Mutating a minibinder against a DUF3567 protein

The target is a DUF3567 domain-containing protein from the pseudomallei group.

Target sequence: MQMIYNSPNYCVVEFPPQDGHHAMNSGGYEIVDKNAQREIFIDGELAARFREHVKQLIQAEPTLDEVDEFLGQFDSLMTQPVVLH

Starting binder sequence: SLEALLRRLREIVRSFQREWREFAARFREADAGDNSDEQTERYLAIIQRRHLQRMARLLREEIERFLQ

In silico complex, binder last:
Amino acid sequence: MQMIYNSPNYCVVEFPPQDGHHAMNSGGYEIVDKNAQREIFIDGELAARFREHVKQLIQAEPTLDEVDEFLGQFDSLMTQPVVLH
Amino acid sequence: SLEALLRRLREIVRSFQREWREFAARFREADAGDNSDEQTERYLAIIQRRHLQRMARLLREEIERFLQ
């Protein structure tokens, strides 16, 4: 697992696929909105599309504001607040 | 064999624990000065829950494979 992006507003953690367990764990991304204190985990096809968009975004040499704007598109999918368990 | 299963499960747990310790140290270093310690631990708790859920799925898969 690796932190691939960290700004004052967002954090993205990559969970790589596990060896020999592709059927049960394809990997994914945890996207945290620090200001709203909400998060979403994406996997499967959505994670593959996210990876492709991130690759294209990086090739454009984006500013931090541009990356945060992209990640903000996931805010409507974040329904659960950050809570202690 | 049962012993081989238990050895594999222990290796999975140790690997996930080691990975978590390394990640948490890096996250705290990167987040230092930007957030309070309480906020930092909240974010870590979310990520840790996901990490532990992935470990639990892997352990379950190994056990199911053994029982088949």

All structures and outcomes here are computed from models of the binding interface, not measured.

1. How does a candidate with the binder mutations R49E and R50K fare against the starting sequence, our initial working design? Result: It is predicted to fare worse. The mutations reverse one charge and keep its neighbour positive in helix 2. Neither design has a reliable placement on the target, so contacts cannot explain the decline.

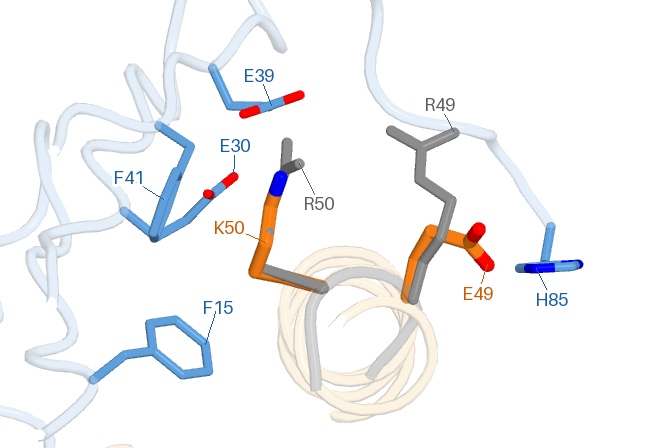
R49E and R50K near target F15, E30, E39 and F41, with old side chains gray, new ones orange and target residues blue. Each close-up shows one of several predicted models, with close polar atoms joined by dashes; the text counts only contacts that most of the models share.

2. How would you characterise the impact of R26L, Y43F and E62A on the bound state? Result: The modelled bound state is about as stable as before. L26 grazes target M3, F43 rests against target V32 and K34, and A62 finds no lasting partner. These contacts bring no clear advantage, and the starting sequence stays.

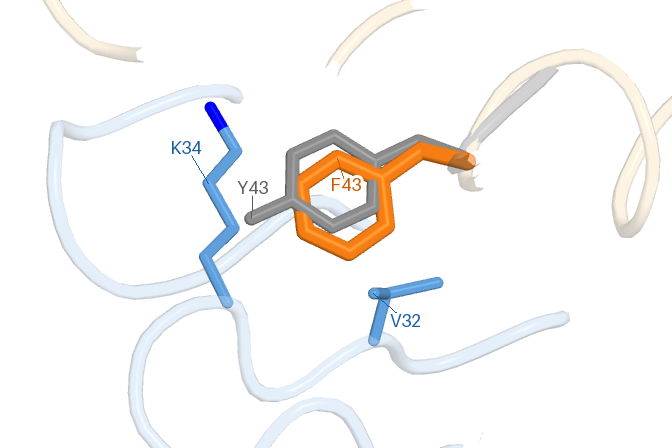
Y43F beside target V32 and K34.

3. Where does the candidate with E19A, A30T and H51V land relative to the working design? Result: Below it, by prediction. Helix 1 loses a charge and gains a branched threonine, while helix 2 loses a histidine ring. With neither design docking convincingly, the cause remains open.

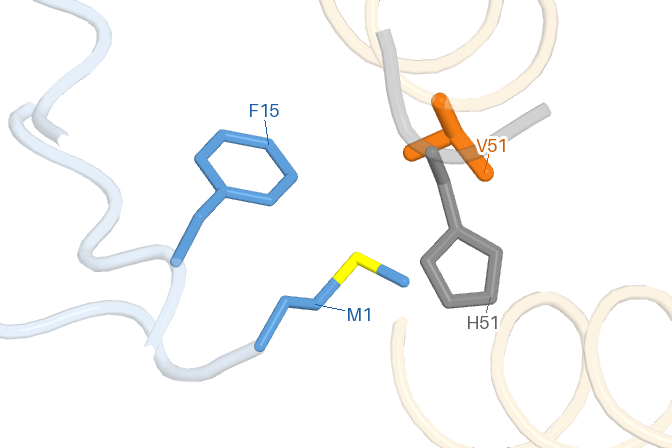
H51V beside target M1 and F15.

4. If the working design acquires D34Q and R54W, which way would binding move? Result: Sharply upward, the prediction suggests. The binder now has a defined placement, with W54 in helix 2 lying against target F15, M24, G27 and F41. Q34, in the loop, only brushes target N6, S7, P8 and K34. Replacing a charge with a large ring plausibly suits the hydrophobic patch, though neither mutation is tested alone. Both are carried forward.

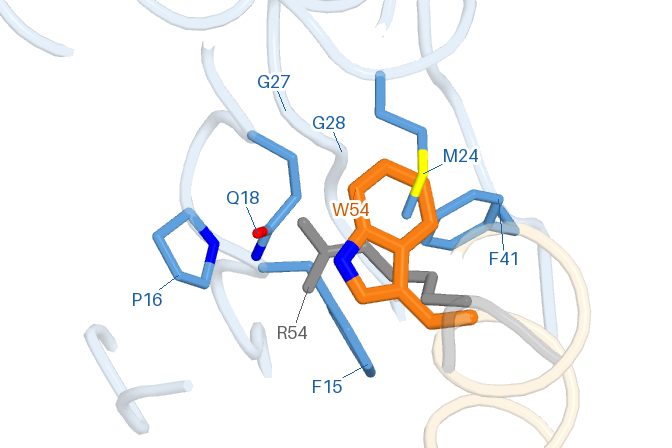
R54W among target F15, M24, G27 and F41.

5. Is the candidate with W20V, F27Y and E62Y better, worse or the same for binding? Result: Far worse, as predicted. In the working design, W20 and F27 cover target M1 and M3, and E62 hydrogen-bonds to target H21. The candidate has no dependable placement. Poorer hydrophobic cover for the methionines may contribute.

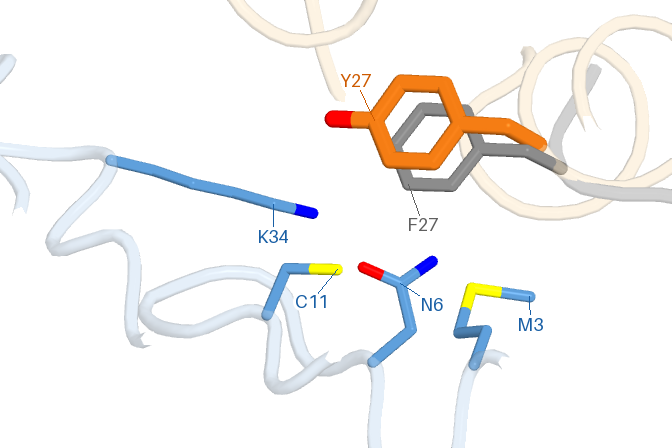
F27Y near target M3, N6, C11 and K34.

6. How does the combination of E19I, I46W and R57T fare? Result: It fares far worse in the model. I19 still touches target M1 but cannot make glutamate's hydrogen bond to its backbone, and T57 gives up a salt bridge to target D43. W46 keeps isoleucine's partners and adds target Q37, yet neither this nor new contacts from binder R42 and Y43 rescues the candidate.

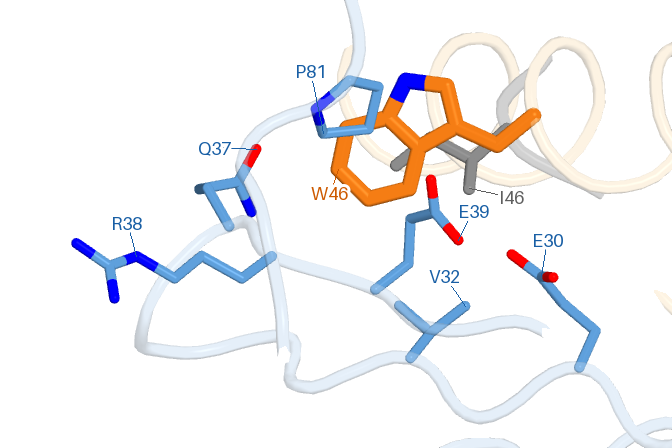
I46W near target V32, Q37, E39 and P81.

7. What do Y43W and I46F do to the bound state? Result: It is predicted to be strongly destabilised. W43 extends beyond target K34 to V32 and V82, while F46 trades target V32 and P81 for E30 and V82. Binder R49 loses its hydrogen bond to the target V82 backbone. The added bulk may shift how helix 2 sits.

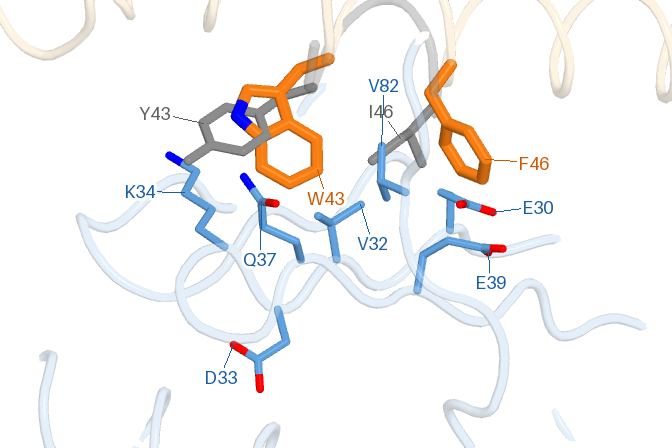
Y43W and I46F near target E30, V32, K34, E39 and V82.

8. Where do R50M and R57V place the candidate? Result: Far below the working design, as computed. M50 preserves the packing against target F15, E30 and F41 but loses arginine's salt bridges to E30 and E39. V57 likewise loses the bridge to target D43. Packing alone seems a poor substitute for charge pairing on this acidic surface.

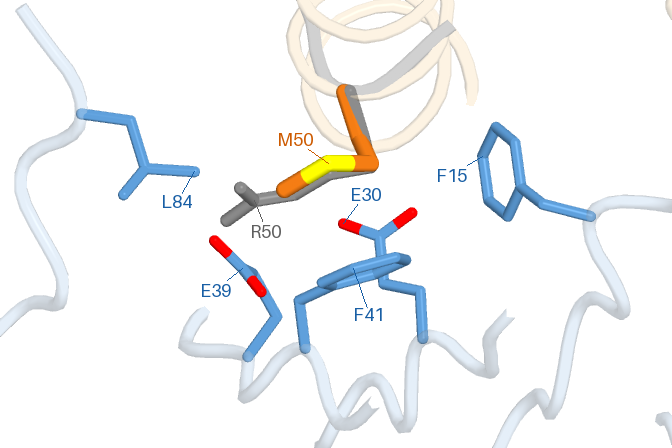
R50M among target F15, E30, E39 and F41.

9. With E19I, R49K and E62R, which direction would binding take? Result: A steep fall is expected. The original side chains hydrogen-bond to the target's M1 backbone, V82 backbone and H21, respectively. The candidate cannot be placed with confidence, so the blame cannot be divided.

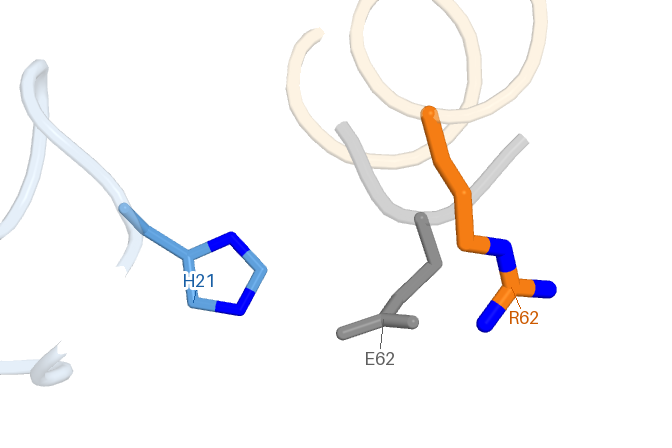
E62R near target H21, with the candidate laid onto the earlier design's pose.

10. Do W20V, F23W and Y43W make binding better, worse or the same? Result: Far worse, according to the prediction, and no reliable docking remains. Previously, binder W20 and F23 share target M1, F23 also meets target M3 and V13, and Y43 leans on target K34. Resizing these aromatic side chains may spoil the fit despite keeping them hydrophobic.

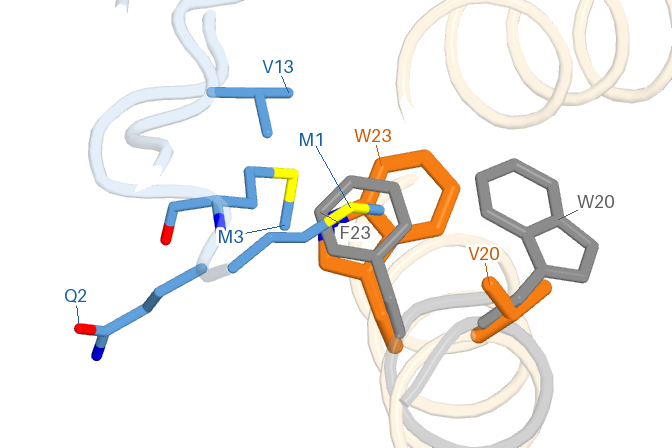
W20V and F23W near target M1, Q2, M3 and V13.

11. How does a candidate carrying E19L, Y43F and H51R fare? Result: It is predicted to fare far worse, with no settled placement. Leucine cannot supply E19's hydrogen bond, and arginine brings a charge where H51 nestles against the nonpolar target M1 and F15. Either could matter, and the effect of losing Y43's hydroxyl is not isolated.

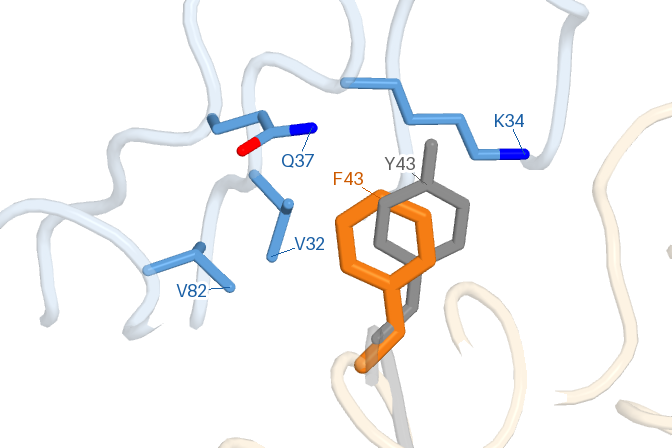
Y43F near target V32, K34, Q37 and V82.

12. How do I47Y, R50M and Q53V affect the bound state? Result: It is greatly destabilised in the model. Y47 reaches beyond target V13 to E30 and V32, while position 53 has no steady partner before or after. M50 again lacks both salt bridges, a likely cost, and binder D31, R49 and R57 also lose contacts.

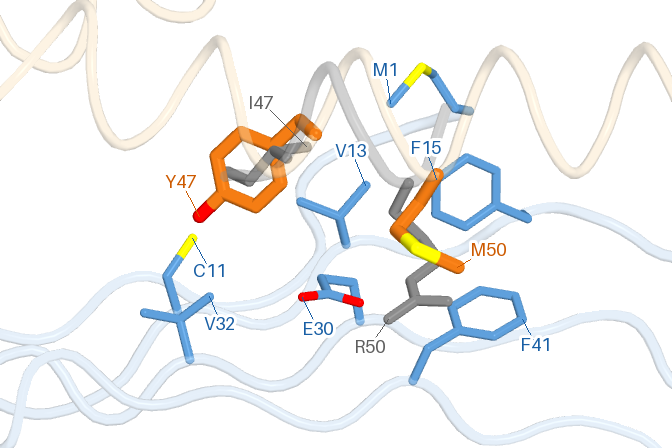
I47Y and R50M near target V13, F15, E30, V32 and F41.

13. Where does the pairing of I46V and W54I land? Result: Far below the working design, by prediction. V46 keeps target E39 but lets go of V32 and P81, while I54 keeps target F15, M24 and F41 but loses G27. Binder R50's bridge to target E39 and R49's hydrogen bond to target V82 also disappear. Shrinking both side chains together may unsettle helix 2.

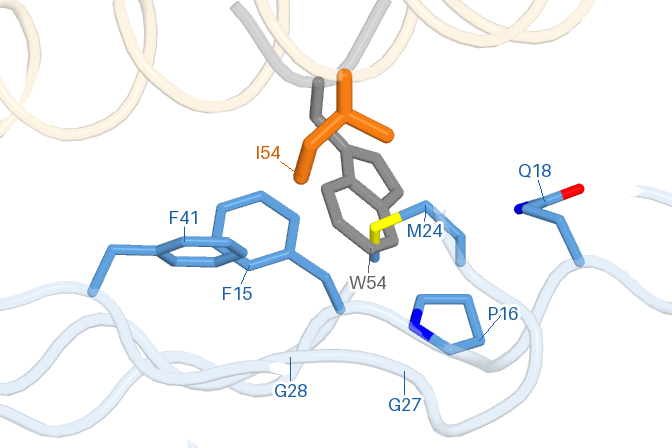
W54I among target F15, M24, G27 and F41.

14. If the working design takes on F27I, R42E and R57A, where would binding go? Result: Upward, the model suggests. I27 and E42 retain their predecessors' contacts with target M3 and Q37. A57 loses the bridge to target D43 and only skims M24, so that bridge appears dispensable. Binder D31, Q34 and N35 gain contacts with target N6 or P8, which may explain the improvement. All three mutations are kept.

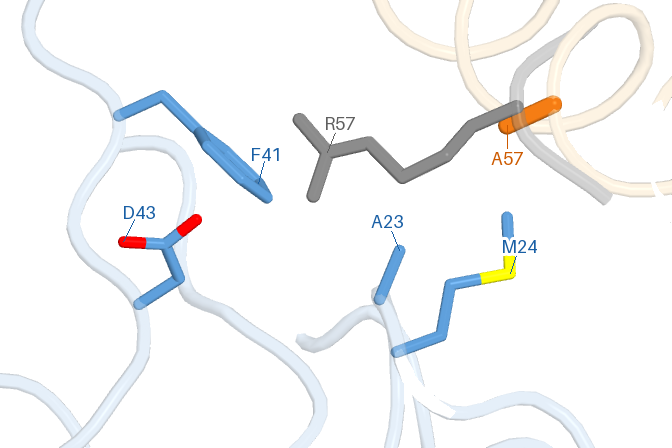
R57A near target A23, M24, F41 and D43.

15. Is the candidate with Y43T and W54I better, worse or the same? Result: Better, as predicted. T43 only brushes target C11, V32 and K34, where tyrosine packs and hydrogen-bonds to K34. I54 holds target F15 and M24 but releases G27 and F41. Meanwhile binder I46 gains target V32, and E61 gains target H22. The contacts do not clearly explain the gain, but the contrast with candidate 13 shows that W54I must be judged with its accompanying mutations. Both changes join the working design.

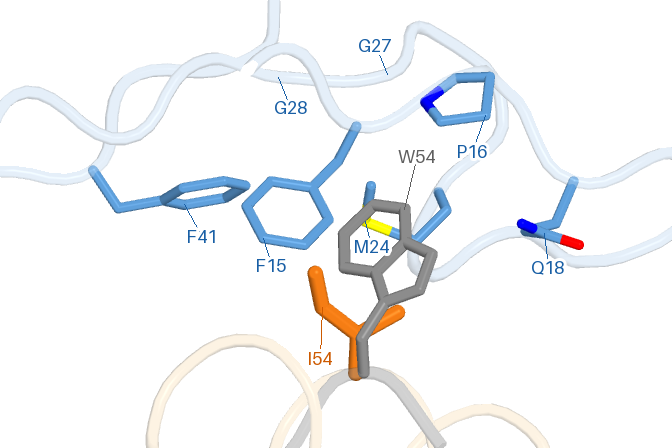
W54I shown with target F15, M24, G27 and F41.

16. How does the candidate with I46Y and H51W fare? Result: It fares worse in the prediction. Both new rings keep the earlier partners, and Y46 adds a hydrogen bond to the target Q37 backbone, but binder Q39 loses its bond to the target K34 backbone. Crowding is a possible cause, consistent with the other aromatic replacements at position 46.

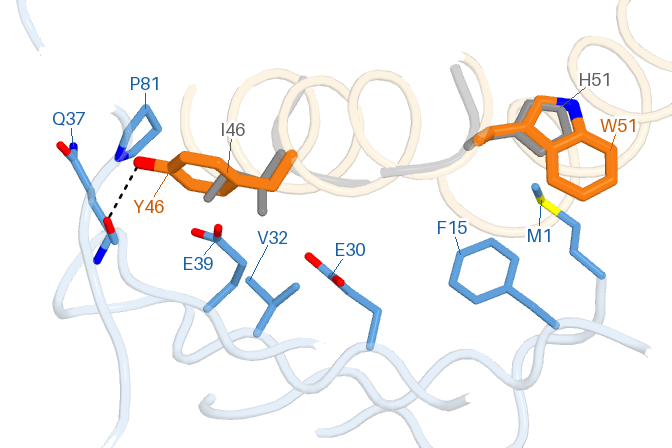
I46Y and H51W near target M1, F15, V32, Q37, E39 and P81.

17. What is the impact of E42S and I46S on the bound state? Result: Its predicted stability is essentially unaltered. S42 touches target Q37 without glutamate's hydrogen bond. S46 gives up packing against target V32, Q37 and P81 but hydrogen-bonds to E39, which may compensate. The working design stays.

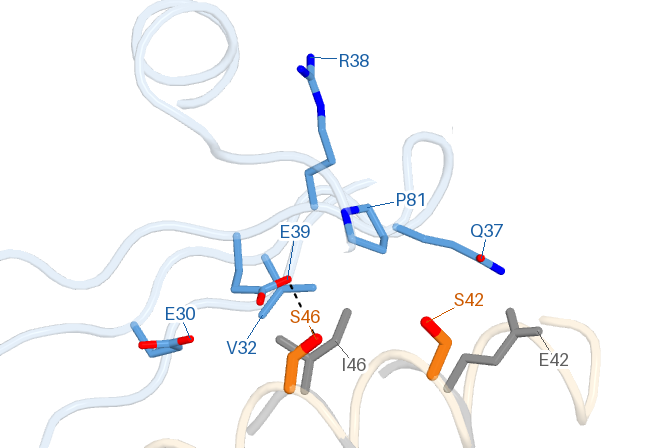
E42S and I46S near target V32, Q37, E39 and P81.

18. Where does a candidate with E62H and R65Q land? Result: On par with the working design, as computed. Hydrogen bonds to target H21 and the G20 backbone vanish, and neither new side chain finds a steady partner. These loop contacts therefore seem to contribute little. The mutations are not adopted.

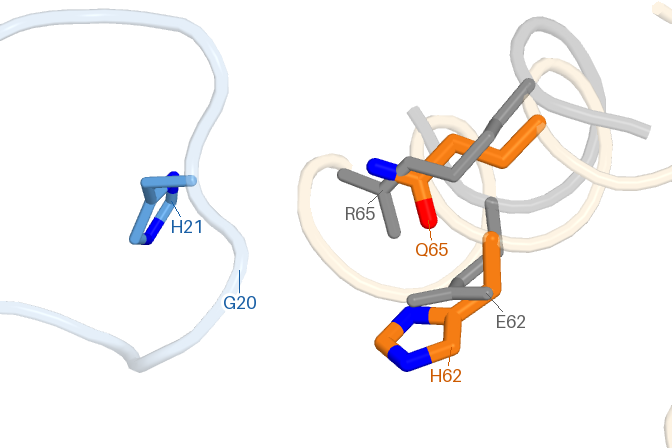
E62H and R65Q beside target G20 and H21.

The best design overall is candidate 15, predicted to bind far better than the start, with a confidently modelled interface. Relative to the start, it carries F27I, D34Q, R42E, Y43T, R54I and R57A.

Final binder sequence: SLEALLRRLREIVRSFQREWREFAARIREADAGQNSDEQTEETLAIIQRRHLQIMAALLREEIERFLQ

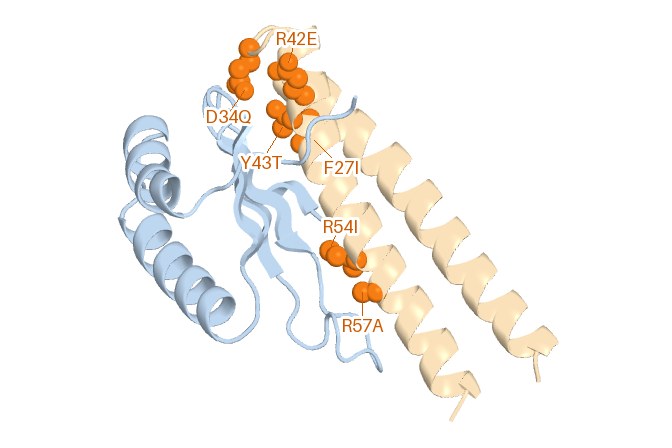
The whole final complex, with the target pale blue, the binder pale orange and side chains that differ from the start as orange spheres.

What does this target want from a binder? Because the mutations come in groups, each preference is an inference. The predictions favor hydrophobic cover for target M1, M3, V13 and V32, supplied by binder W20, F23, I27 and I47. They also favor a nonpolar residue at binder position 54 against target F15 and M24, either tryptophan or isoleucine depending on its surroundings.

Among polar binder residues, they favor arginine at 50 to pair with target E30 and E39, glutamate at 19 to bond with the target M1 backbone, and histidine at 51 beside target M1 and F15. Binder D31, Q34 and N35 add hydrogen bonds along target N6 to P8. Binder position 43 accepts a small threonine, and 46 suits isoleucine or, alongside S42, a hydrogen-bonding serine. The polar contacts of binder positions 57, 62 and 65 appear optional.

On the binder, the predictions favor avoiding aromatic rings at 46, tryptophan at 43, valine at 20, nonpolar residues at 19, the pairing of V46 with I54, and replacements for R50 or H51.